A phenylalanine on a strand of the target, an Imm33 domain-containing immunity protein from Acinetobacter, offered a binder both an aromatic ring to pack against and a backbone edge to pair with. Around it lay aliphatic side chains and many acidic ones. A 75-residue minibinder was mutated in steps against this site, each variant being made from and compared with the best design so far, the current lead. All structures and binding effects were computed, not measured, and may be mistaken.

Target sequence: MKSYQLSPTQIQTLVPHMGSCIASGMITVQGLKVAYMYREEAQSSDESGWVFLSGEEGDDYIEDPENLGFYEVNVIANYDADIIAYLNAPAGSHFARNEQGVFERIDFEAMDLE

Starting binder: RALRIVVFIRRELYPVMKKDPETGSYELDPDNPEFERVANELAEYLARNRKKLGDELADFALSFLEKMYERARAQ

The predicted pose of the binder on its target:
């Protein structure tokens, strides 16, 4: 079991119906804020399609199966409430924090697999 | 490139994960009767797409999937 920064009793209901997302343990274990987030098309009704990263992840971190995971979006919102305003963005949206710490839309090419 | 493939693999395995109600995190569920089928089909899909991925990324993706599978089975 990972040693998460927030205990289950510290998680408040902020966005109860967004479903699941992928997020980096740098957010949930190390407590860093989200610096990069993007939304893919959900494959089921209980997935949001969101991916949240701290911006500090190197290739070695991402390649370890323990370091990214699925979470309820509500859990990630408790770690960084600034994501909440963006959660309704359509699939294909990409955001990164600018120098002022504010999320800005960015362009990013996705690669399809068959 | 590695991020996209890791995210893809995790999303393909999502149907055979279960949520931990205490933490709100999800983990692979090797007791799910579809677990073996889903993992095997994903491995076949990655192998079928080797030319599009390139040998290095395809080898990485298959190794990553194997690590996730073995971790889940060891629990």

In the starting model, the binder's first helix lay across target Ile22, Leu53, Ile62 and that phenylalanine, Phe70. Its second strand paired with target Phe70 and Glu72, and its third helix covered target Glu63, Pro65 and Glu66.

## Step 1: Leu3Val and Arg11Leu

Leu3Val with Arg11Leu was predicted to hurt binding severely. In the first helix, Leu3 had touched target Leu53 and Ile62. Arg11 had lain against target Ile22 and Gln43, formed salt bridges with Glu40 and Glu47, and hydrogen-bonded to the Glu41 backbone. The variant could not be placed reliably on the target. The shorter side chains may have left gaps, but neither could be blamed alone.

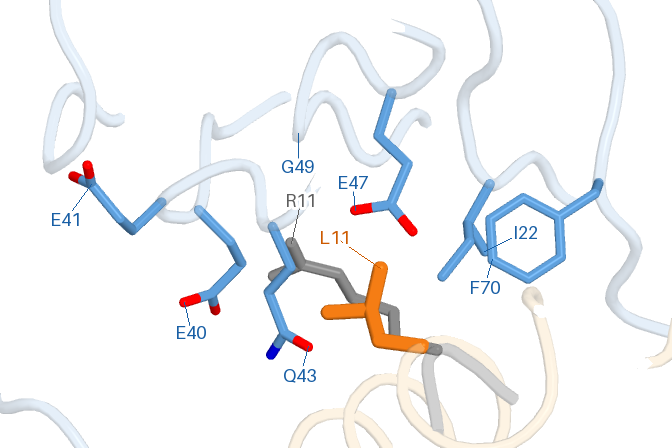
Arg11Leu, with the old side chain gray, the new one orange, and target residues including Ile22, Glu40 and Glu47 blue. Only one of the repeated predictions is pictured each time, with dashes for its possible hydrogen bonds; a bond that most other predictions lack is treated as absent in the text.

## Step 2: Tyr26Asn

The computed effect of Tyr26Asn on binding was negative. On the second strand, Tyr26 had rested against target Ser20, Phe70 and Tyr71 and paired with the Phe70 backbone. Asparagine touched only target Gly69, and binder Tyr14 lost its hydrogen bonds to target Ser20 and Asp46, although contacts appeared elsewhere. The ring probably helped seat both the strand and the neighbouring helix.

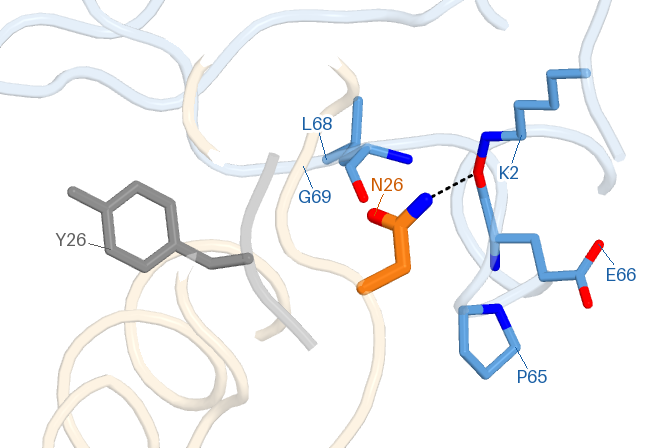
Tyr26Asn near target Pro65, Leu68 and Gly69, with the old binder laid onto the new pose.

## Step 3: Ala2Met and Phe64Asn

Set against the current lead, Ala2Met with Phe64Asn was predicted to bind better. In the first helix, Ala2 had hardly reached the target, whereas methionine extended to target Asp59 and Glu63. In the third, Asn64 exchanged the ring's packing on target Glu63 and Pro65 for a hydrogen bond to the Glu63 backbone. Either the longer reach or the polar contact could have been responsible. Both mutations were kept.

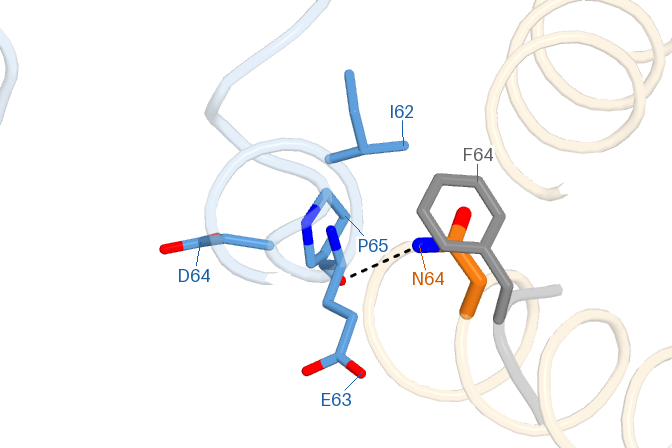
Phe64Asn beside target Ile62, Glu63, Asp64 and Pro65.

## Step 4: Arg11Asn and Tyr26Leu

With Arg11Asn and Tyr26Leu, binding was expected to be badly compromised. No dependable model of the complex emerged, so the new contacts were unknown. Removing both the long side chain that reached target Ile22 and Glu40 and the ring beside target Phe70 may have weakened the helix and strand contacts at once.

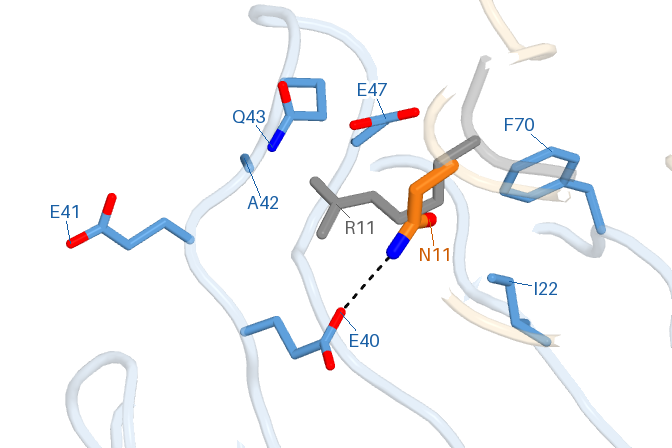
Arg11Asn among target Ile22, Glu40, Gln43 and Glu47.

## Step 5: Tyr26Phe

Tyr26Phe was about level with the current lead in predicted binding. Phenylalanine preserved the packing against target Ser20, Phe70 and Tyr71, along with the backbone pairing. The hydroxyl therefore seemed dispensable, but with nothing gained, tyrosine stayed.

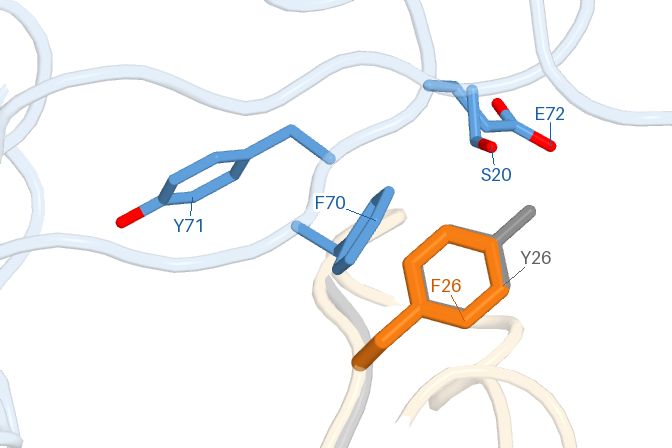
Tyr26Phe against target Ser20, Phe70, Tyr71 and Glu72.

## Step 6: Arg4Glu and Arg73Leu

The variant carrying Arg4Glu and Arg73Leu bound better, as modelled. In the current lead, Arg4 of the first helix had formed a salt bridge with target Glu114. Glutamate instead lay against target Phe108, Ala110 and Met111 and hydrogen-bonded to the Met111 backbone. Binder Ile5 and Phe8 gained packing on target Met111 and Leu113 respectively, and binder Tyr45 bonded to the target's Glu114 backbone.

Position 73, in the third helix, had no lasting target contact with either side chain. A closer fit to the target's C-terminal tail was thus the likelier explanation, though the mutations were not tested separately. Both were carried forward.

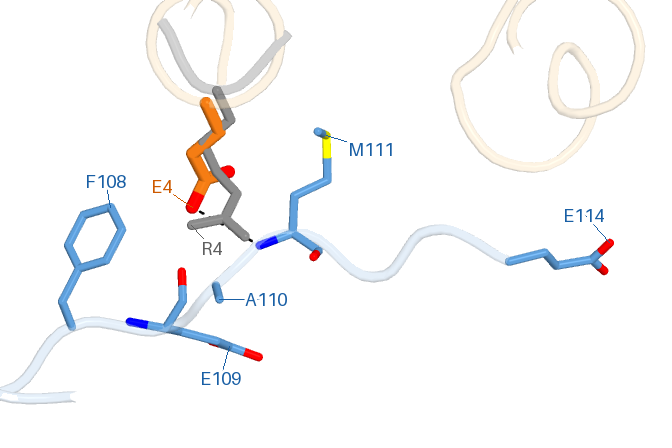
Arg4Glu with target Phe108, Ala110, Met111 and Glu114.

## Step 7: Tyr14Lys and Met17Ile

Tyr14Lys with Met17Ile appeared in the prediction to harm binding greatly. Tyr14, in the first helix, had hydrogen-bonded to target Ser20 and Asp46 while packing against them, Glu47 and Phe70. Lysine formed a salt bridge with target Asp46 and still touched Phe70, but lost the rest. On the first strand, Ile17 met target Phe70 as methionine had. The contacts suggested, without proving, that a complementary charge was a poor substitute for the tyrosine's ring and hydroxyl.

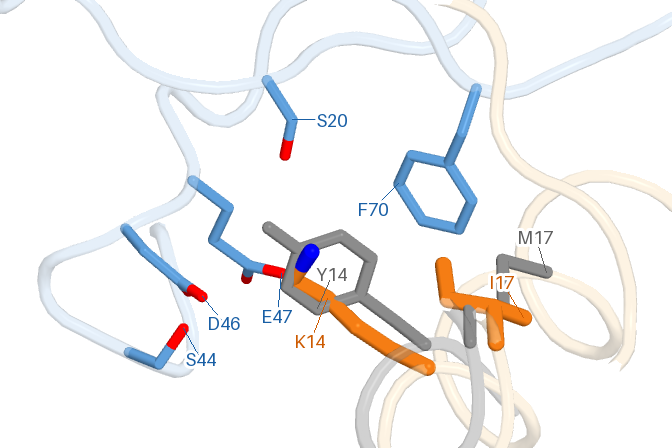
Tyr14Lys and Met17Ile near target Ser20, Asp46, Glu47 and Phe70.

## Step 8: Thr23Tyr and Asn64Trp

The predicted effect of Thr23Tyr with Asn64Trp was unfavourable. In the loop between the binder's strands, Tyr23 kept contact with target Tyr4 and added Pro8. Trp64 covered target Glu63 and Pro65 and bonded to the backbone of Ile62 instead of Glu63. Elsewhere, binder Val6 lost target Leu68, and binder Tyr45 lost target Glu114. The added bulk may have bought local contacts at the expense of the wider fit.

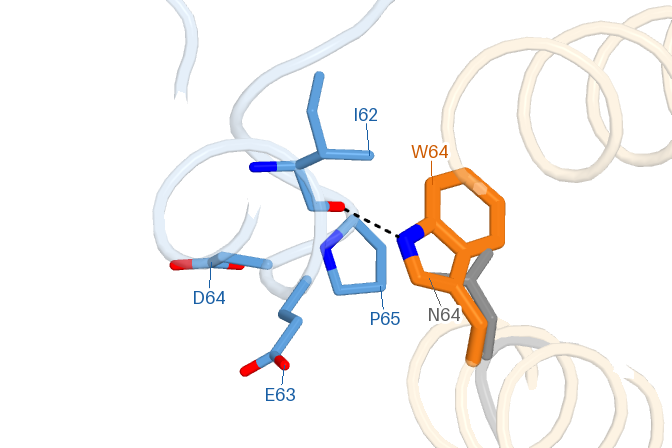
Asn64Trp beside target Ile62, Glu63 and Pro65.

## Step 9: Tyr26Phe and Arg71Phe

When Tyr26Phe with Arg71Phe was compared with the current lead, computed binding was equivalent. Phe26 again reproduced the tyrosine's contacts. In the third helix, Phe71 still touched target Glu66 but gave up the salt bridges to Asp64 and Glu66 and the packing on Pro65. Those charge pairs apparently added little, as is common where water competes for them. Neither mutation was kept.

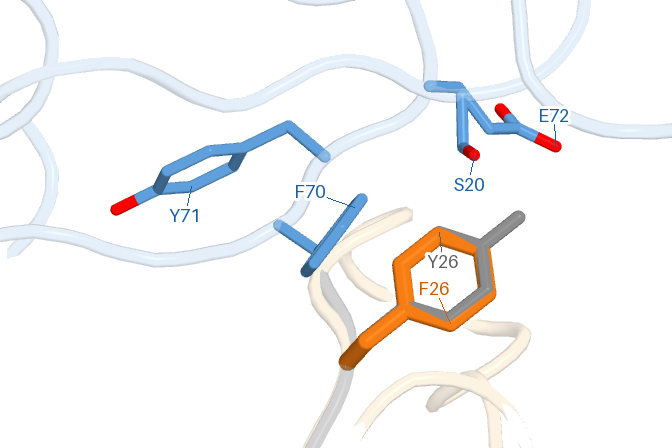
Tyr26Phe with target Ser20, Phe70 and Tyr71.

## Step 10: Ile5Met and Arg10Lys

Ile5Met with Arg10Lys, both in the first helix, was expected to leave binding essentially untouched. Lysine retained arginine's hydrogen bonds to the backbone of target Pro65 and Leu68 and its contact with Phe70, while trading packing on Ile22 for Leu68. Met5 lost target Met111 and only grazed Leu113. One long, basic side chain seemed able to stand in for another, and the current lead remained.

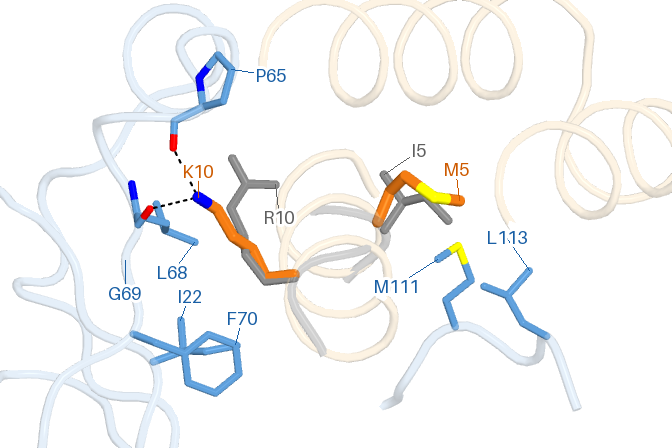
Arg10Lys and Ile5Met with target Pro65, Leu68, Phe70, Met111 and Leu113.

## Step 11: Phe60Tyr and Asn64Ile

Phe60Tyr with Asn64Ile gave a predicted complex looser than the current lead's. Both third-helix residues touched target Glu63, but isoleucine's side chain could not supply the hydrogen bond to its backbone. Binder Met2, Arg10 and Tyr14 also lost packing on target Glu63, Phe70 and Asp46 respectively. Together with steps 3 and 8, this suggested a preference for asparagine at position 64, although another mutation accompanied every comparison.

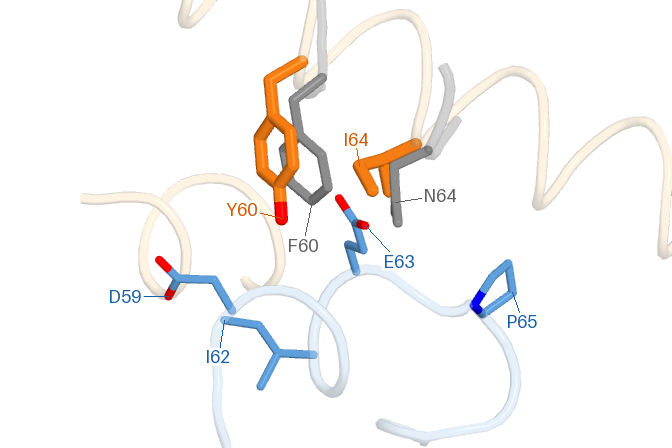
Phe60Tyr and Asn64Ile near target Asp59, Ile62, Glu63 and Pro65.

## Step 12: Asp20Asn and Asn40Ser

The variant with Asp20Asn and Asn40Ser bound about the same in the model. These positions, on the first strand and second helix, made no persistent contact with the target before or after, which fitted the result. Neither mutation was adopted.

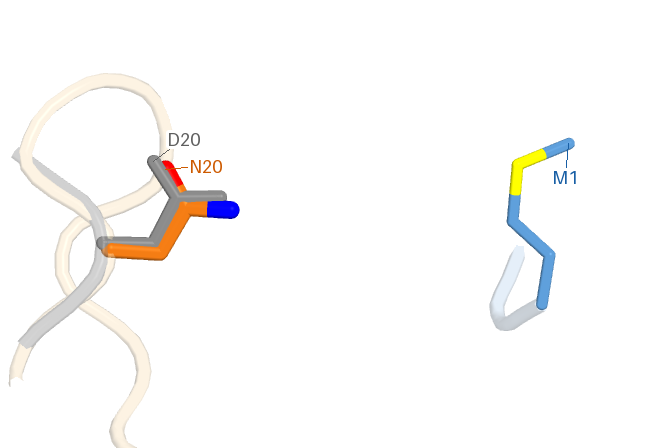
Asp20Asn shown with target Met1.

## Step 13: Tyr26Phe

Tried again alone, Tyr26Phe was predicted to be neutral. Its packing against target Ser20, Phe70 and Tyr71 and its backbone pairing were unchanged, so the mutations adopted in step 6 had apparently not altered this position's needs. Tyrosine was retained.

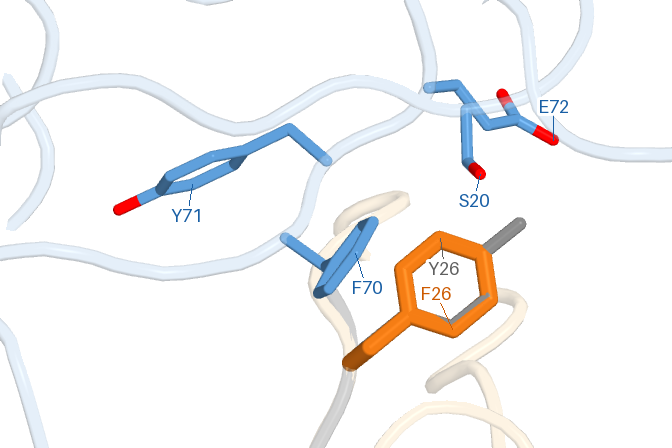
Tyr26Phe beside target Ser20, Phe70, Tyr71 and Glu72.

## Step 14: Gly24Asn and Phe60Ile

The modelled effect of Gly24Asn with Phe60Ile on binding was negative. On the second strand, Gly24 had paired with the backbone of target Glu72, whereas asparagine lost that bond and touched target Val75. Ile60 scarcely reached target Glu63, and binder Lys52 lost target Glu114. A side chain at position 24 may have pushed the strands apart, though the smaller residue at 60 could also have contributed.

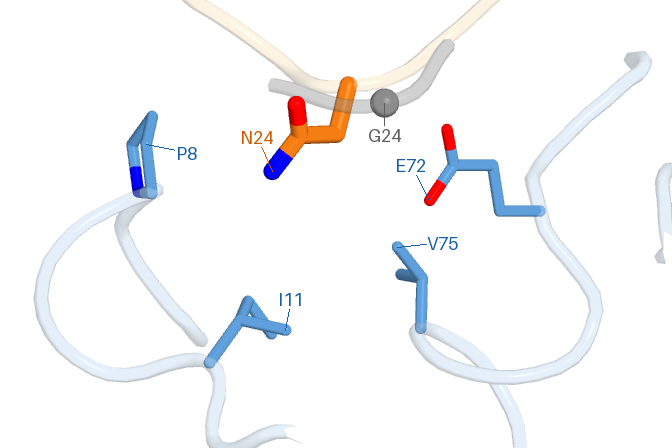
Gly24Asn near target Pro8, Ile11, Glu72 and Val75.

## Step 15: Glu22Ala

Glu22Ala was practically indistinguishable from the current lead in predicted binding. Shortening this loop residue nearly removed its contact with target Pro8, and some packing on target Phe108 and Glu114 disappeared elsewhere. These contacts seemed to matter little, and the mutation was not kept.

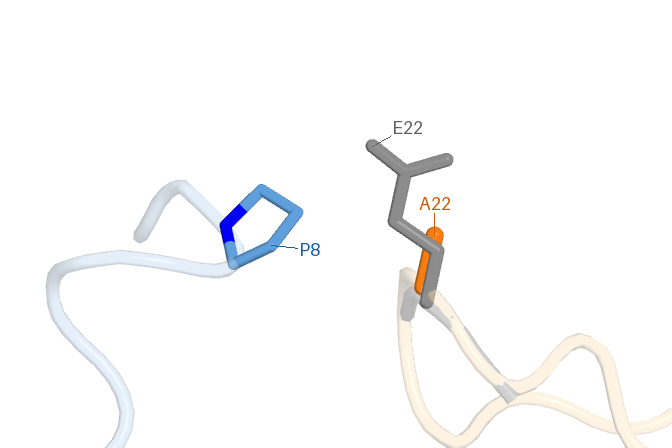
Glu22Ala beside target Pro8.

## Step 16: Arg10Leu

Compared with the current lead, Arg10Leu was computed to bind better. Arginine had touched target Ile22 and Phe70 and bonded to the backbone of Pro65 and Leu68. Leucine surrendered those bonds but nestled among target Ile22, Leu68, Gly69 and Phe70. This largely nonpolar patch probably suited it better than arginine or lysine, whose charges are costly to withdraw from water. The mutation was kept, although binder Glu4 and Ile5 lost some contacts with the target's tail.

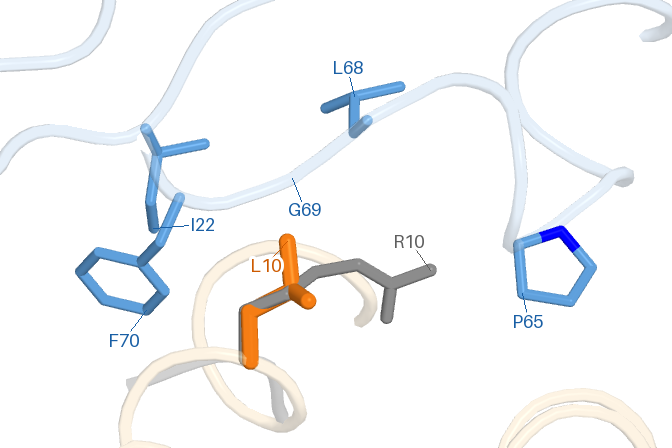
Arg10Leu among target Ile22, Pro65, Leu68, Gly69 and Phe70.

## Step 17: Arg1Ser and Arg11Phe

With Arg1Ser and Arg11Phe, binding was expected to improve. Phe11 abandoned the salt bridges to target Glu40 and Glu47 and settled against Ile22, Glu40, Gly49, Val51 and Phe70. Binder Val7 lost target Ile22, but binder Glu4 and Ile5 recovered their interactions with target Met111, and binder Leu53 reached target Leu113.

At the binder's N-terminus, Arg1 had made no stable contact and serine only brushed target Met111, so the ring was the more plausible cause, though it was not isolated. Read alongside steps 1 and 4, the result suggested that position 11 needed enough size to fill its space more than it needed charge. Both mutations were kept.

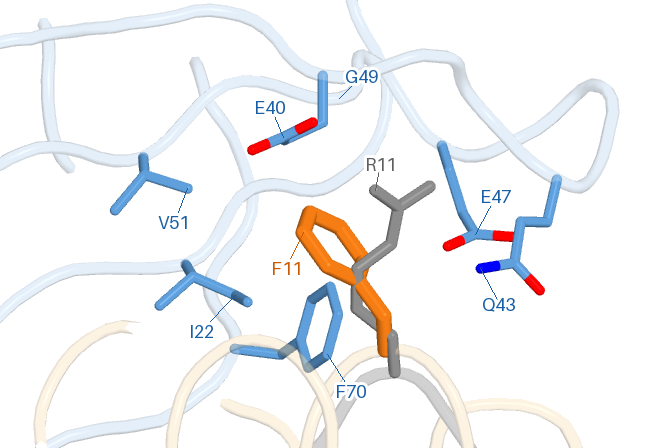
Arg11Phe among target Ile22, Glu40, Gly49, Val51 and Phe70.

## The resulting design

The best design combined Arg1Ser, Ala2Met, Arg4Glu, Arg10Leu, Arg11Phe, Phe64Asn and Arg73Leu, and was predicted to bind far better than the starting binder.

Final binder: SMLEIVVFILFELYPVMKKDPETGSYELDPDNPEFERVANELAEYLARNRKKLGDELADFALSNLEKMYERALAQ

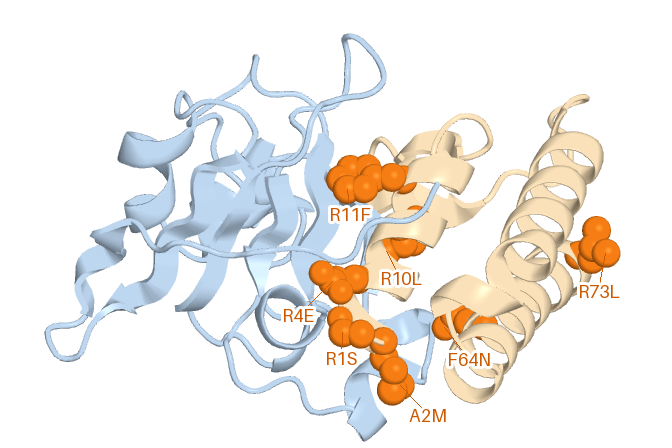
The whole final complex, with the target pale blue, the binder pale orange and side chains that differ from the start as orange spheres.

Despite the target's acidity, the predictions favoured nonpolar packing around its Ile22 and Phe70. On the binder, that meant leucine at 10, a large aromatic residue at 11, and tyrosine at 14 to reach target Ser20 and Asp46. They also favoured intact strand pairing, with glycine at binder position 24 and either tyrosine or phenylalanine at 26. At the edges, the preferred binders had Met2 and Asn64 beside target Glu63, and Glu4 against the target's tail. Of these preferences, only those at 10 and 26 rested on single mutations.

Binder positions 5, 20, 22, 40 and 71 tolerated the substitutions tried. The predictions argued against asparagine at 26 and, less certainly, against shorter side chains at 11, lysine at 14, a side chain at 24 and bulky hydrophobic residues at 64. They gave little reason to preserve a salt bridge at the expense of close packing.